Minibinder against a DUF5615 domain-containing protein: interface notes

The target is a DUF5615 domain-containing protein from an Omnitrophica bacterium, and the site chosen on it poses a mixed chemical problem. Greasy side chains (Leu56, Leu61, Ile62, Ile110) lie close to a strongly basic group (Arg76, Arg78, Lys115, Arg117, Lys119, Lys120), with the acidic Asp55, Asp57 and Asp112 in between. A binder has to cover the first without stranding the charges of the second. All structures and binding effects described here were computed; none was measured in the laboratory.

Target sequence: MRFLIDECVLGKTVKLLRNSGFSVITIQELGKASATNGTVINIANKEKSVIITTDLDFGNLILYPLGSHPGIIVLRPRLDTPEAIDDVHRILLSLLKELKSSEIKESLIIVDRNKYRIKK

The starting minibinder has 64 residues. Helix 1 and helix 2 both face the target, and a loop joins them. Each candidate below was made from the parent sequence, meaning the best design so far, and replaced it only if predicted to bind better.

Starting design: MKSKREQLREALEEYLDEVFAAQDRIAKRKGRKAIHMGEDPELQREEDRLFADFKRRYDAIMAQ

Folding the sequences together gives this model.
Amino acid sequence: MRFLIDECVLGKTVKLLRNSGFSVITIQELGKASATNGTVINIANKEKSVIITTDLDFGNLILYPLGSHPGIIVLRPRLDTPEAIDDVHRILLSLLKELKSSEIKESLIIVDRNKYRIKK
Amino acid sequence: MKSKREQLREALEEYLDEVFAAQDRIAKRKGRKAIHMGEDPELQREEDRLFADFKRRYDAIMAQ
Repeated sequence: MRFLIDECVLGKTVKLLRNSGFSVITIQELGKASATNGTVINIANKEKSVIITTDLDFGNLILYPLGSHPGIIVLRPRLDTPEAIDDVHRILLSLLKELKSSEIKESLIIVDRNKYRIKK
Repeated sequence: MKSKREQLREALEEYLDEVFAAQDRIAKRKGRKAIHMGEDPELQREEDRLFADFKRRYDAIMAQ
């Protein structure tokens, strides 16, 4: 399973995912800096990659209906403190180990500091 | 002055907070650590209600 990393995601998060053995590519690495959310969706569909973002707008099911994208994971630390970011990272790694590919694909997952929620 | 984007962001945040709170409340009442959507008819009904409220707010904001 491949991940497309939105521009708003911290470099620390990208490094964590790569060091954990996940296949990731960033919007910046594709030369698409400043891509709109619509462009990110189009790239994700073309690359069949699950989006990872901190932009909560991606959690809006009216704008981004289930079935219109390969899957979206929104990281929601609420604060930009190291503690909040580490908490969200712990939950992210946990869900990636616990869930099958089929449970993540085409879903919306919101990752908070102490849990995650799947909308399918 | 709040833009449409700010209003939509706030509505979305409140919706998600209410969904997570319902999830916690229902799981705690049933003596479980966690319940995911699709696992519990009560949680599903509550989320459907909360989403209908979110959609009404979304439509009202977009109609401005």

The first candidate carried leucine in place of Glu13 and glutamine in place of Glu47. On helix 1, Glu13 lay against the target's Leu56; on helix 2, Glu47 formed salt bridges with Arg117 and Lys119. The candidate was expected to be a far weaker binder, and the parent sequence was kept. The model gave no reliable placement, so new contacts cannot be read. Glutamine's lack of charge opposite two basic residues may have contributed, but the two mutations were not separated.

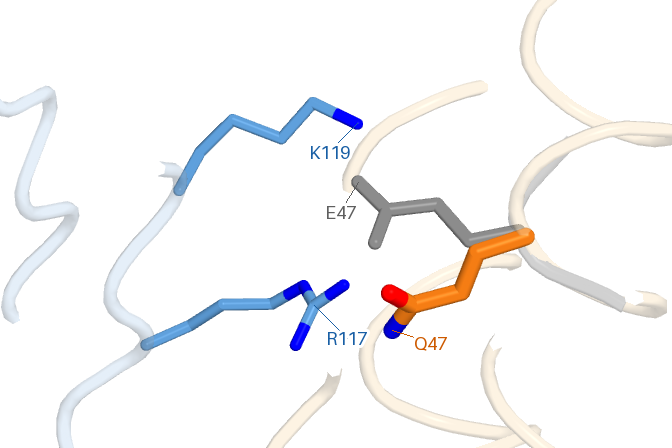
Glutamine in place of the binder's Glu47, laid onto the earlier pose, near target Arg117 and Lys119; old side chain gray, new one orange, target residues blue. Here and below, any dashes link polar atoms that lie close in one sampled model; the text goes by what most predictions agree on, which may be fewer bonds.

The next candidate had aspartate in place of Leu16, glycine in place of His36 and valine in place of Phe54. Leu16 (helix 1) packed on Leu56 and Ile110, His36 (loop) on Tyr116, and Phe54 (helix 2) on Asn60 and Ile62. Computed binding was essentially unchanged, so the parent sequence stayed. Asp16 formed salt bridges with Arg76, Arg78 and Arg117, while Gly36 kept only a trace of contact and Val54 none. Perhaps the new charge pairs offset the lost packing.

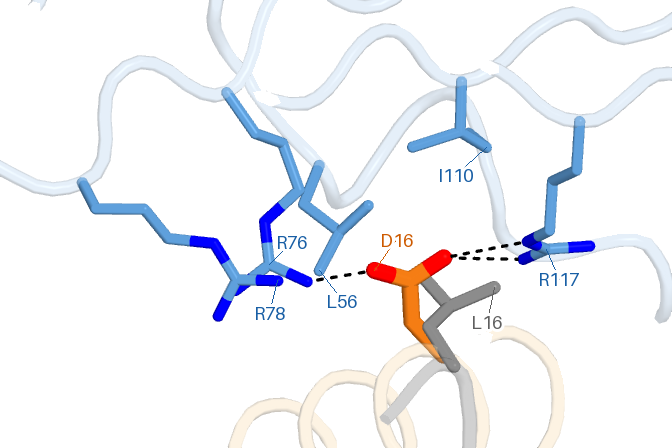
Aspartate in place of the binder's Leu16, with target Leu56, Arg76, Arg78, Ile110 and Arg117.

Three neighboring loop positions changed together: lysine in place of Ile35, tyrosine in place of His36 and aspartate in place of Met37. Ile35 had no steady contact, His36 touched Tyr116, and Met37 packed on Arg117 and Lys119. This candidate outperformed the parent sequence in silico and replaced it. Lys35 now paired with the target's Glu98, and the backbone of residue 37 hydrogen-bonded to Arg117, though Tyr36 showed no steady contact. The new pairing of opposite charges is a plausible contributor, not a proven one.

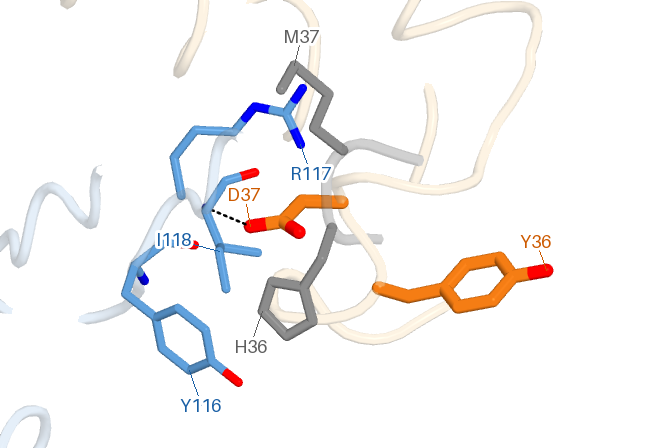
Aspartate in place of Met37 and tyrosine in place of His36, with the old binder laid onto the new pose, near target Tyr116, Arg117 and Ile118.

Another candidate put tyrosine in place of Leu12 and arginine in place of Tyr58. Leu12, on helix 1, packed on Leu56, Gly59 and Asn60; Tyr58, on helix 2, covered Ile62. Predicted affinity fell steeply, leaving the parent sequence in place. With no trustworthy pose, the contacts offer no explanation. A bulkier residue at 12 and a charged one beside Ile62 are both possible causes.

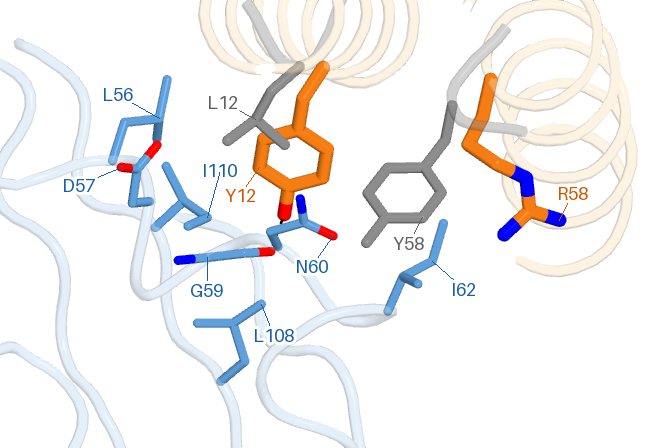
Tyrosine in place of Leu12 and arginine in place of Tyr58, with target Leu56, Asp57, Gly59, Asn60, Ile62, Leu108 and Ile110.

Aspartate in place of Leu16 was then tried again, this time with leucine in place of Phe51. Leu16 still packed on Leu56 and Ile110, and Phe51, on helix 2, on Leu61 and Ile62. The pair was predicted to stabilize the complex and became the new parent sequence. Asp16 made salt bridges with Arg76, Arg78 and Arg117, whereas Leu51 kept only Leu61. Some packing by Arg9 and Leu43 disappeared, as did a backbone hydrogen bond from Glu13 to Arg76. Negative charge among three arginines probably helped, although Leu51 may share the credit.

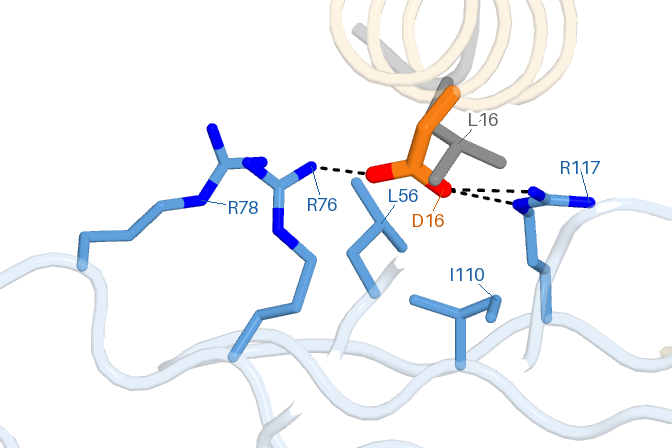
Aspartate in place of Leu16, with target Leu56, Arg76, Arg78, Ile110 and Arg117.

The following candidate combined valine in place of Asp37 with threonine in place of Tyr58. Asp37, in the loop, no longer had a steady contact; Tyr58 packed on Ile62 and Leu63. It was expected to be a weaker binder than the parent sequence, which was retained. Neither new residue touched the target steadily, and Tyr36 lost its packing on Tyr116 and Ile118. Threonine's smaller side chain probably left Ile62 and Leu63 less covered, but Val37 cannot be ruled out.

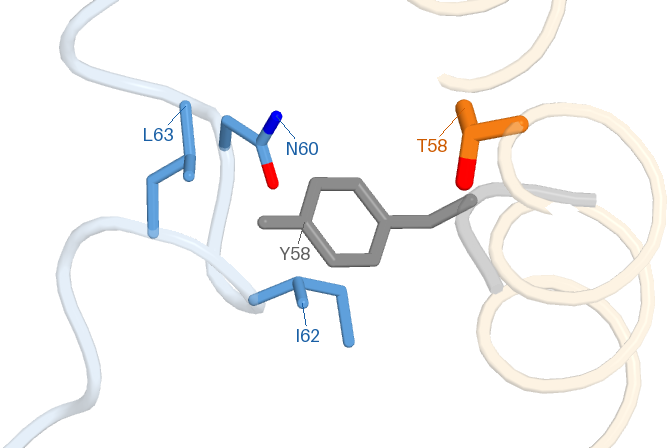
Threonine in place of Tyr58, with target Asn60, Ile62 and Leu63.

Helix 2 received three mutations at once: tyrosine in place of Leu51, tyrosine in place of Phe54 and isoleucine in place of Lys55. Leu51 packed on Leu61, Phe54 on Asn60 and Ile62, and Lys55 on Ile62. In silico, the candidate underperformed the parent sequence by a wide margin and was dropped. No dependable pose emerged, so the contacts cannot say which mutation mattered. Two added phenol groups may have been hard to fit against this mostly greasy patch.

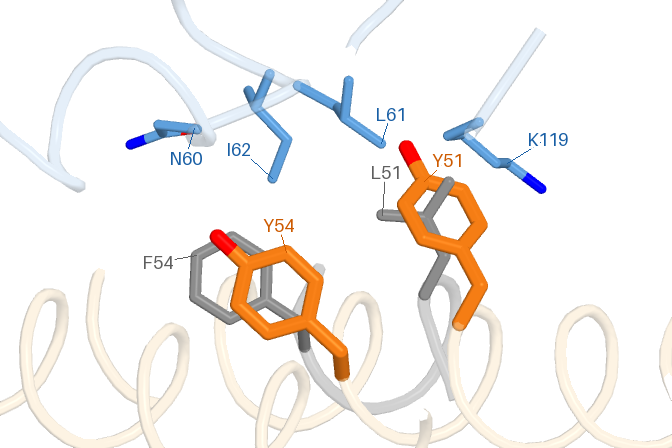
Tyrosine in place of Phe54 and of Leu51, with target Asn60, Leu61, Ile62 and Lys119.

Tyrosine in place of Leu12 returned with a new partner, alanine in place of Gln23. Leu12 packed on Leu56, Asp57, Gly59 and Asn60, while the side chain of Gln23, also on helix 1, hydrogen-bonded to the backbone of Tyr116. The pair was predicted to destabilize the complex severely, and the parent sequence stood. Tyr12 kept most of its packing and added a hydrogen bond to the backbone of Gly59; Ala23 made no steady contact. Alanine cannot replace glutamine's side-chain hydrogen bond, a likely part of the loss.

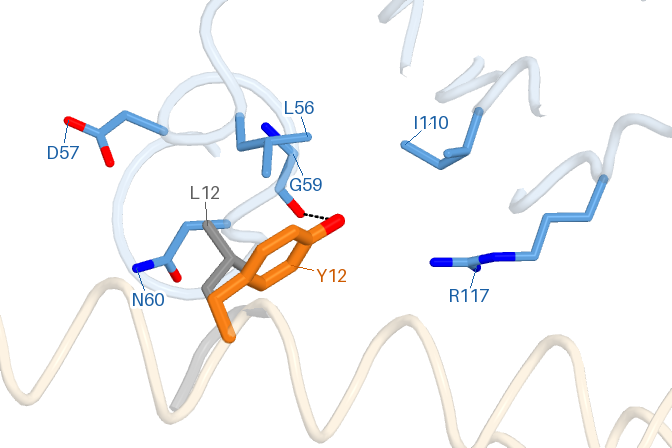
Tyrosine in place of Leu12, with target Leu56, Asp57, Gly59, Asn60, Ile110 and Arg117.

In the loop, leucine replaced Asp37 and tyrosine replaced Glu39. Neither old residue had a steady contact with the target. Predicted affinity rose, and this candidate became the parent sequence. Leu37 still touched nothing steadily, but Tyr39 packed on Lys120. Elsewhere, Lys35 reached Lys115, Gln44 hydrogen-bonded to the backbone of Ile118, and the backbone of Asp16 bonded to Arg117, while Tyr36 lost its packing. The broad ring of Tyr39 against Lys120 may have helped, though Leu37 was not tested alone.

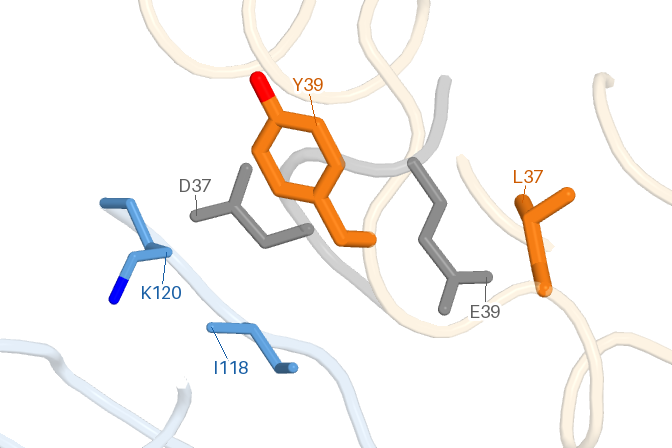
Tyrosine in place of Glu39 and leucine in place of Asp37, with the old binder laid onto the new pose, near target Ile118 and Lys120.

One candidate brought threonine in place of Ser3 and leucine in place of Asp16. Ser3 touched nothing steadily; Asp16 had its salt bridges with Arg76, Arg78 and Arg117. Computed binding went down, and the parent sequence remained. Leu16 packed on Leu56 and Ile110, as in the starting design, and Thr3 stayed out of contact. The lost charge pairing is the likeliest reason, since leucine's greasy contacts did not make up for it.

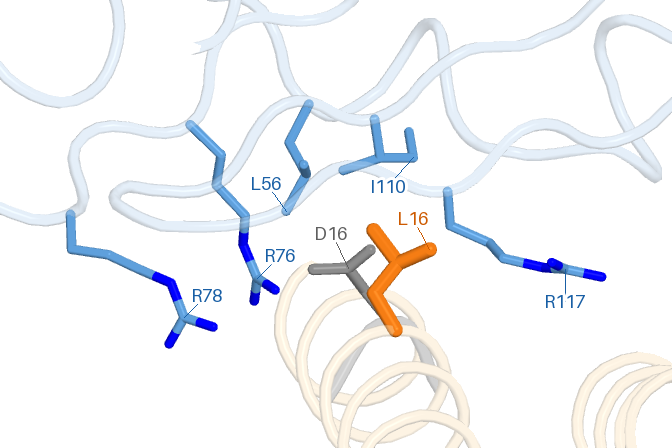
Leucine in place of Asp16, with target Leu56, Arg76, Arg78, Ile110 and Arg117.

Helix 1 was next changed at two places, with phenylalanine in place of Leu8 and asparagine in place of Gln23. Leu8 had no steady contact, and Gln23 held the backbone of Tyr116. A far weaker binder was expected, so the parent sequence was kept. Phe8 gained nothing, while Asn23 made only faint contact with Lys115, Tyr116 and Arg117. Asparagine is also polar but shorter, and perhaps could not keep the hydrogen bond.

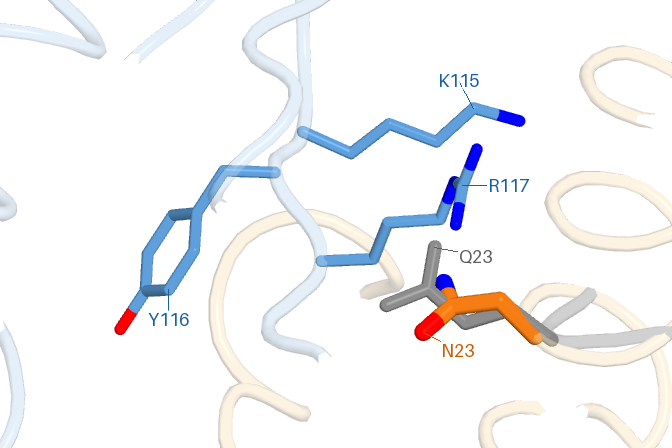
Asparagine in place of Gln23, with target Lys115, Tyr116 and Arg117.

Glutamate in place of Asp24 and aspartate in place of Gln44 came as a pair. Asp24, on helix 1, formed a salt bridge with Lys115; Gln44, on helix 2, hydrogen-bonded to Lys119 and to the backbone of Ile118 and Lys120. The candidate underperformed the parent sequence in silico and was not adopted. Glu24 preserved its salt bridge, and Asp44 gained one with Lys119 but lost the backbone hydrogen bonds. That loss may have outweighed the added charge pair.

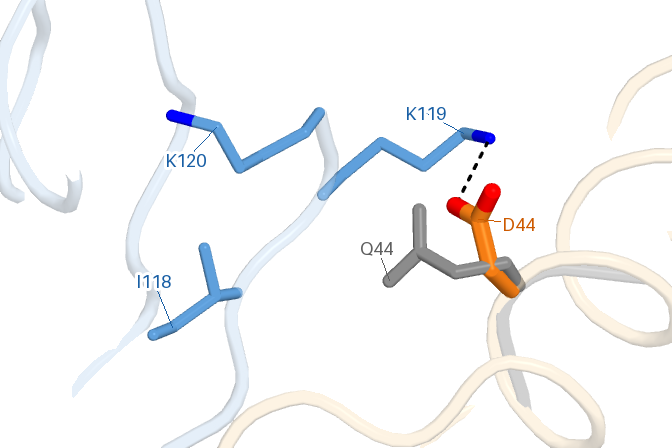
Aspartate in place of Gln44, with target Ile118, Lys119 and Lys120.

Isoleucine in place of Leu8 was tested with methionine in place of Leu12. Leu8 had no steady contact; Leu12 packed on Leu56, Asp57 and Asn60. Predicted affinity hardly moved, and the parent sequence was unchanged. Ile8 only grazed Asn60, while Met12 packed on Leu56, Gly59 and Asn60. Both swaps kept a nonpolar side chain of similar size, which fits the flat result.

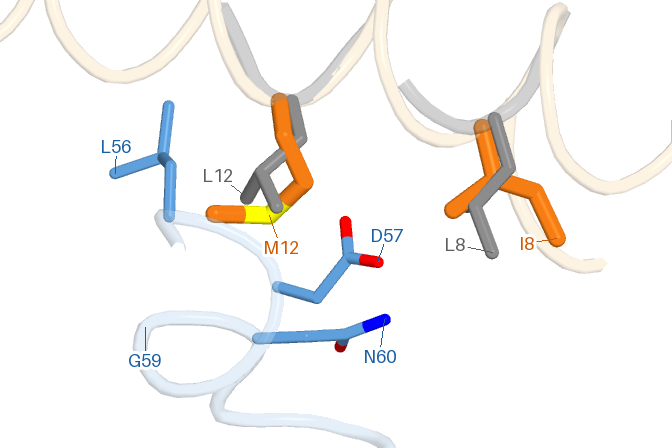
Methionine in place of Leu12 and isoleucine in place of Leu8, with target Leu56, Asp57, Gly59 and Asn60.

A triple candidate had aspartate in place of Phe20, aspartate in place of Gln23 and leucine in place of Lys35. Phe20, on helix 1, packed on Ile110, Asp112, Lys115, Tyr116 and Arg117; Gln23 held the backbone of Tyr116, and Lys35 packed on Lys115. Computed binding went down sharply, and the parent sequence survived. Asp20 and Asp23 found basic partners, but Asp20 also sat near the like-charged Asp112, and Leu35 had little contact. Replacing a broad aromatic surface with a small charged group probably cost more than the salt bridges returned.

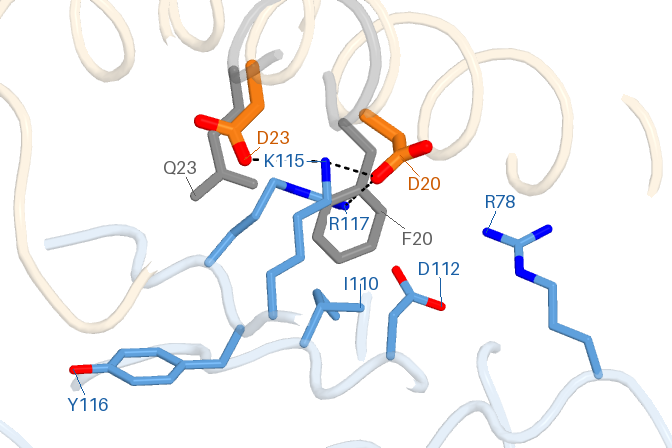
Aspartate in place of Phe20 and of Gln23, with target Arg78, Ile110, Asp112, Lys115, Tyr116 and Arg117.

Tyrosine in place of Leu8 accompanied aspartate in place of Val19. Leu8 was still without steady contact, and Val19, on helix 1, packed on Arg117. The complex was predicted to be destabilized, so the parent sequence held. Yet Tyr8 hydrogen-bonded to Asp57 and Asn60, and Asp19 formed salt bridges with Arg117 and Lys119. The hydrogen bonds of Asp16 to Arg117 and Gln44 to Ile118 vanished, but the contacts as a whole do not clearly explain the decline.

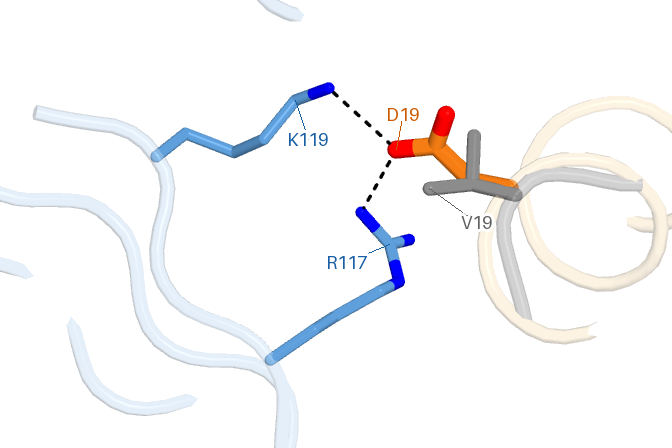
Aspartate in place of Val19, with target Arg117 and Lys119.

Another triple on helix 1 placed threonine at Asp16, threonine at Val19 and methionine at Asp24. Asp16 paired with the three arginines, Val19 packed on Arg117, and Asp24 paired with Lys115. This was expected to be a much weaker binder than the parent sequence, which was retained. Thr16 and Met24 kept some packing but no salt bridges; Thr19 added a hydrogen bond to Arg117. Removing two negative charges from a basic surface is the probable reason.

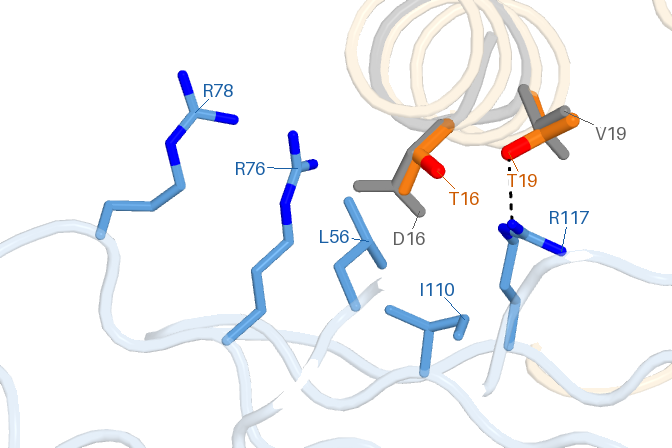
Threonine in place of Asp16 and of Val19, with target Leu56, Arg76, Arg78, Ile110 and Arg117.

Phenylalanine in place of Leu12 was joined by leucine in place of Phe20. Leu12 packed on Leu56, Asp57 and Asn60, and Phe20 spread over Ile110, Asp112, Lys115, Tyr116 and Arg117. Predicted affinity fell heavily, and the parent sequence was not replaced. Phe12 still packed on Leu56, Gly59 and Asn60, but Leu20 packed only on Lys115. Leucine's smaller, nonaromatic side chain probably covered too little, with any cost of Phe12 left unresolved.

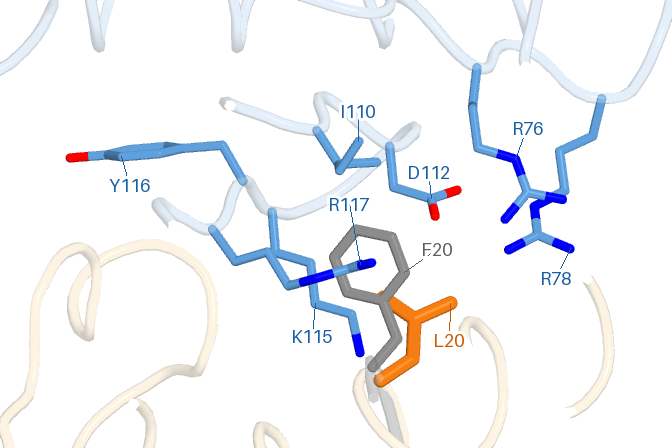
Leucine in place of Phe20, with target Arg76, Arg78, Ile110, Asp112, Lys115, Tyr116 and Arg117.

The best design overall was therefore the candidate that introduced Leu37 and Tyr39, which also carried Asp16, Lys35, Tyr36 and Leu51 from earlier rounds. It is predicted to bind far more strongly than the starting design.

Final design: MKSKREQLREALEEYDDEVFAAQDRIAKRKGRKAKYLGYDPELQREEDRLLADFKRRYDAIMAQ

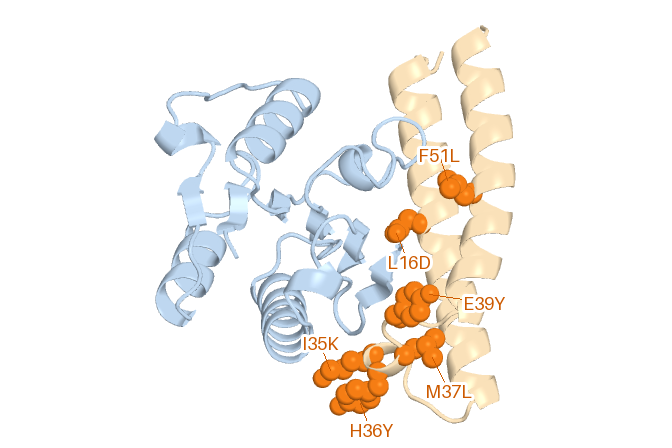
The whole final complex, target pale blue and binder pale orange, with side chains that differ from the start as orange spheres.

For this target, the predictions favor a binder that matches charge and grease position by position. Position 16 has the clearest case: aspartate among Arg76, Arg78 and Arg117 is preferred to leucine, and threonine also appeared in a much weaker candidate. Acidic residues at 24 and 47 suit Lys115, Arg117 and Lys119, though their replacements were never tested alone. More negative charge is not always better, as the candidates with Asp19, Asp20 and Asp44 suggest.

Position 12 seems to want a flexible, nonpolar side chain, leucine or methionine; tyrosine and phenylalanine there appeared only in much weaker candidates, always with a partner. Position 20 favors phenylalanine's broad surface, and 23 favors glutamine, whose side chain reaches the backbone of Tyr116; both lessons come from combined mutations. On helix 2, Leu51, Phe54 and Tyr58 cover the greasy patch around Ile62. Tyrosine at 51 and 54, and arginine or threonine at 58, are best avoided on present evidence, while valine at 54 was tolerated in one combination. In the loop, Lys35 and Tyr39 look useful, but their individual contributions remain unknown.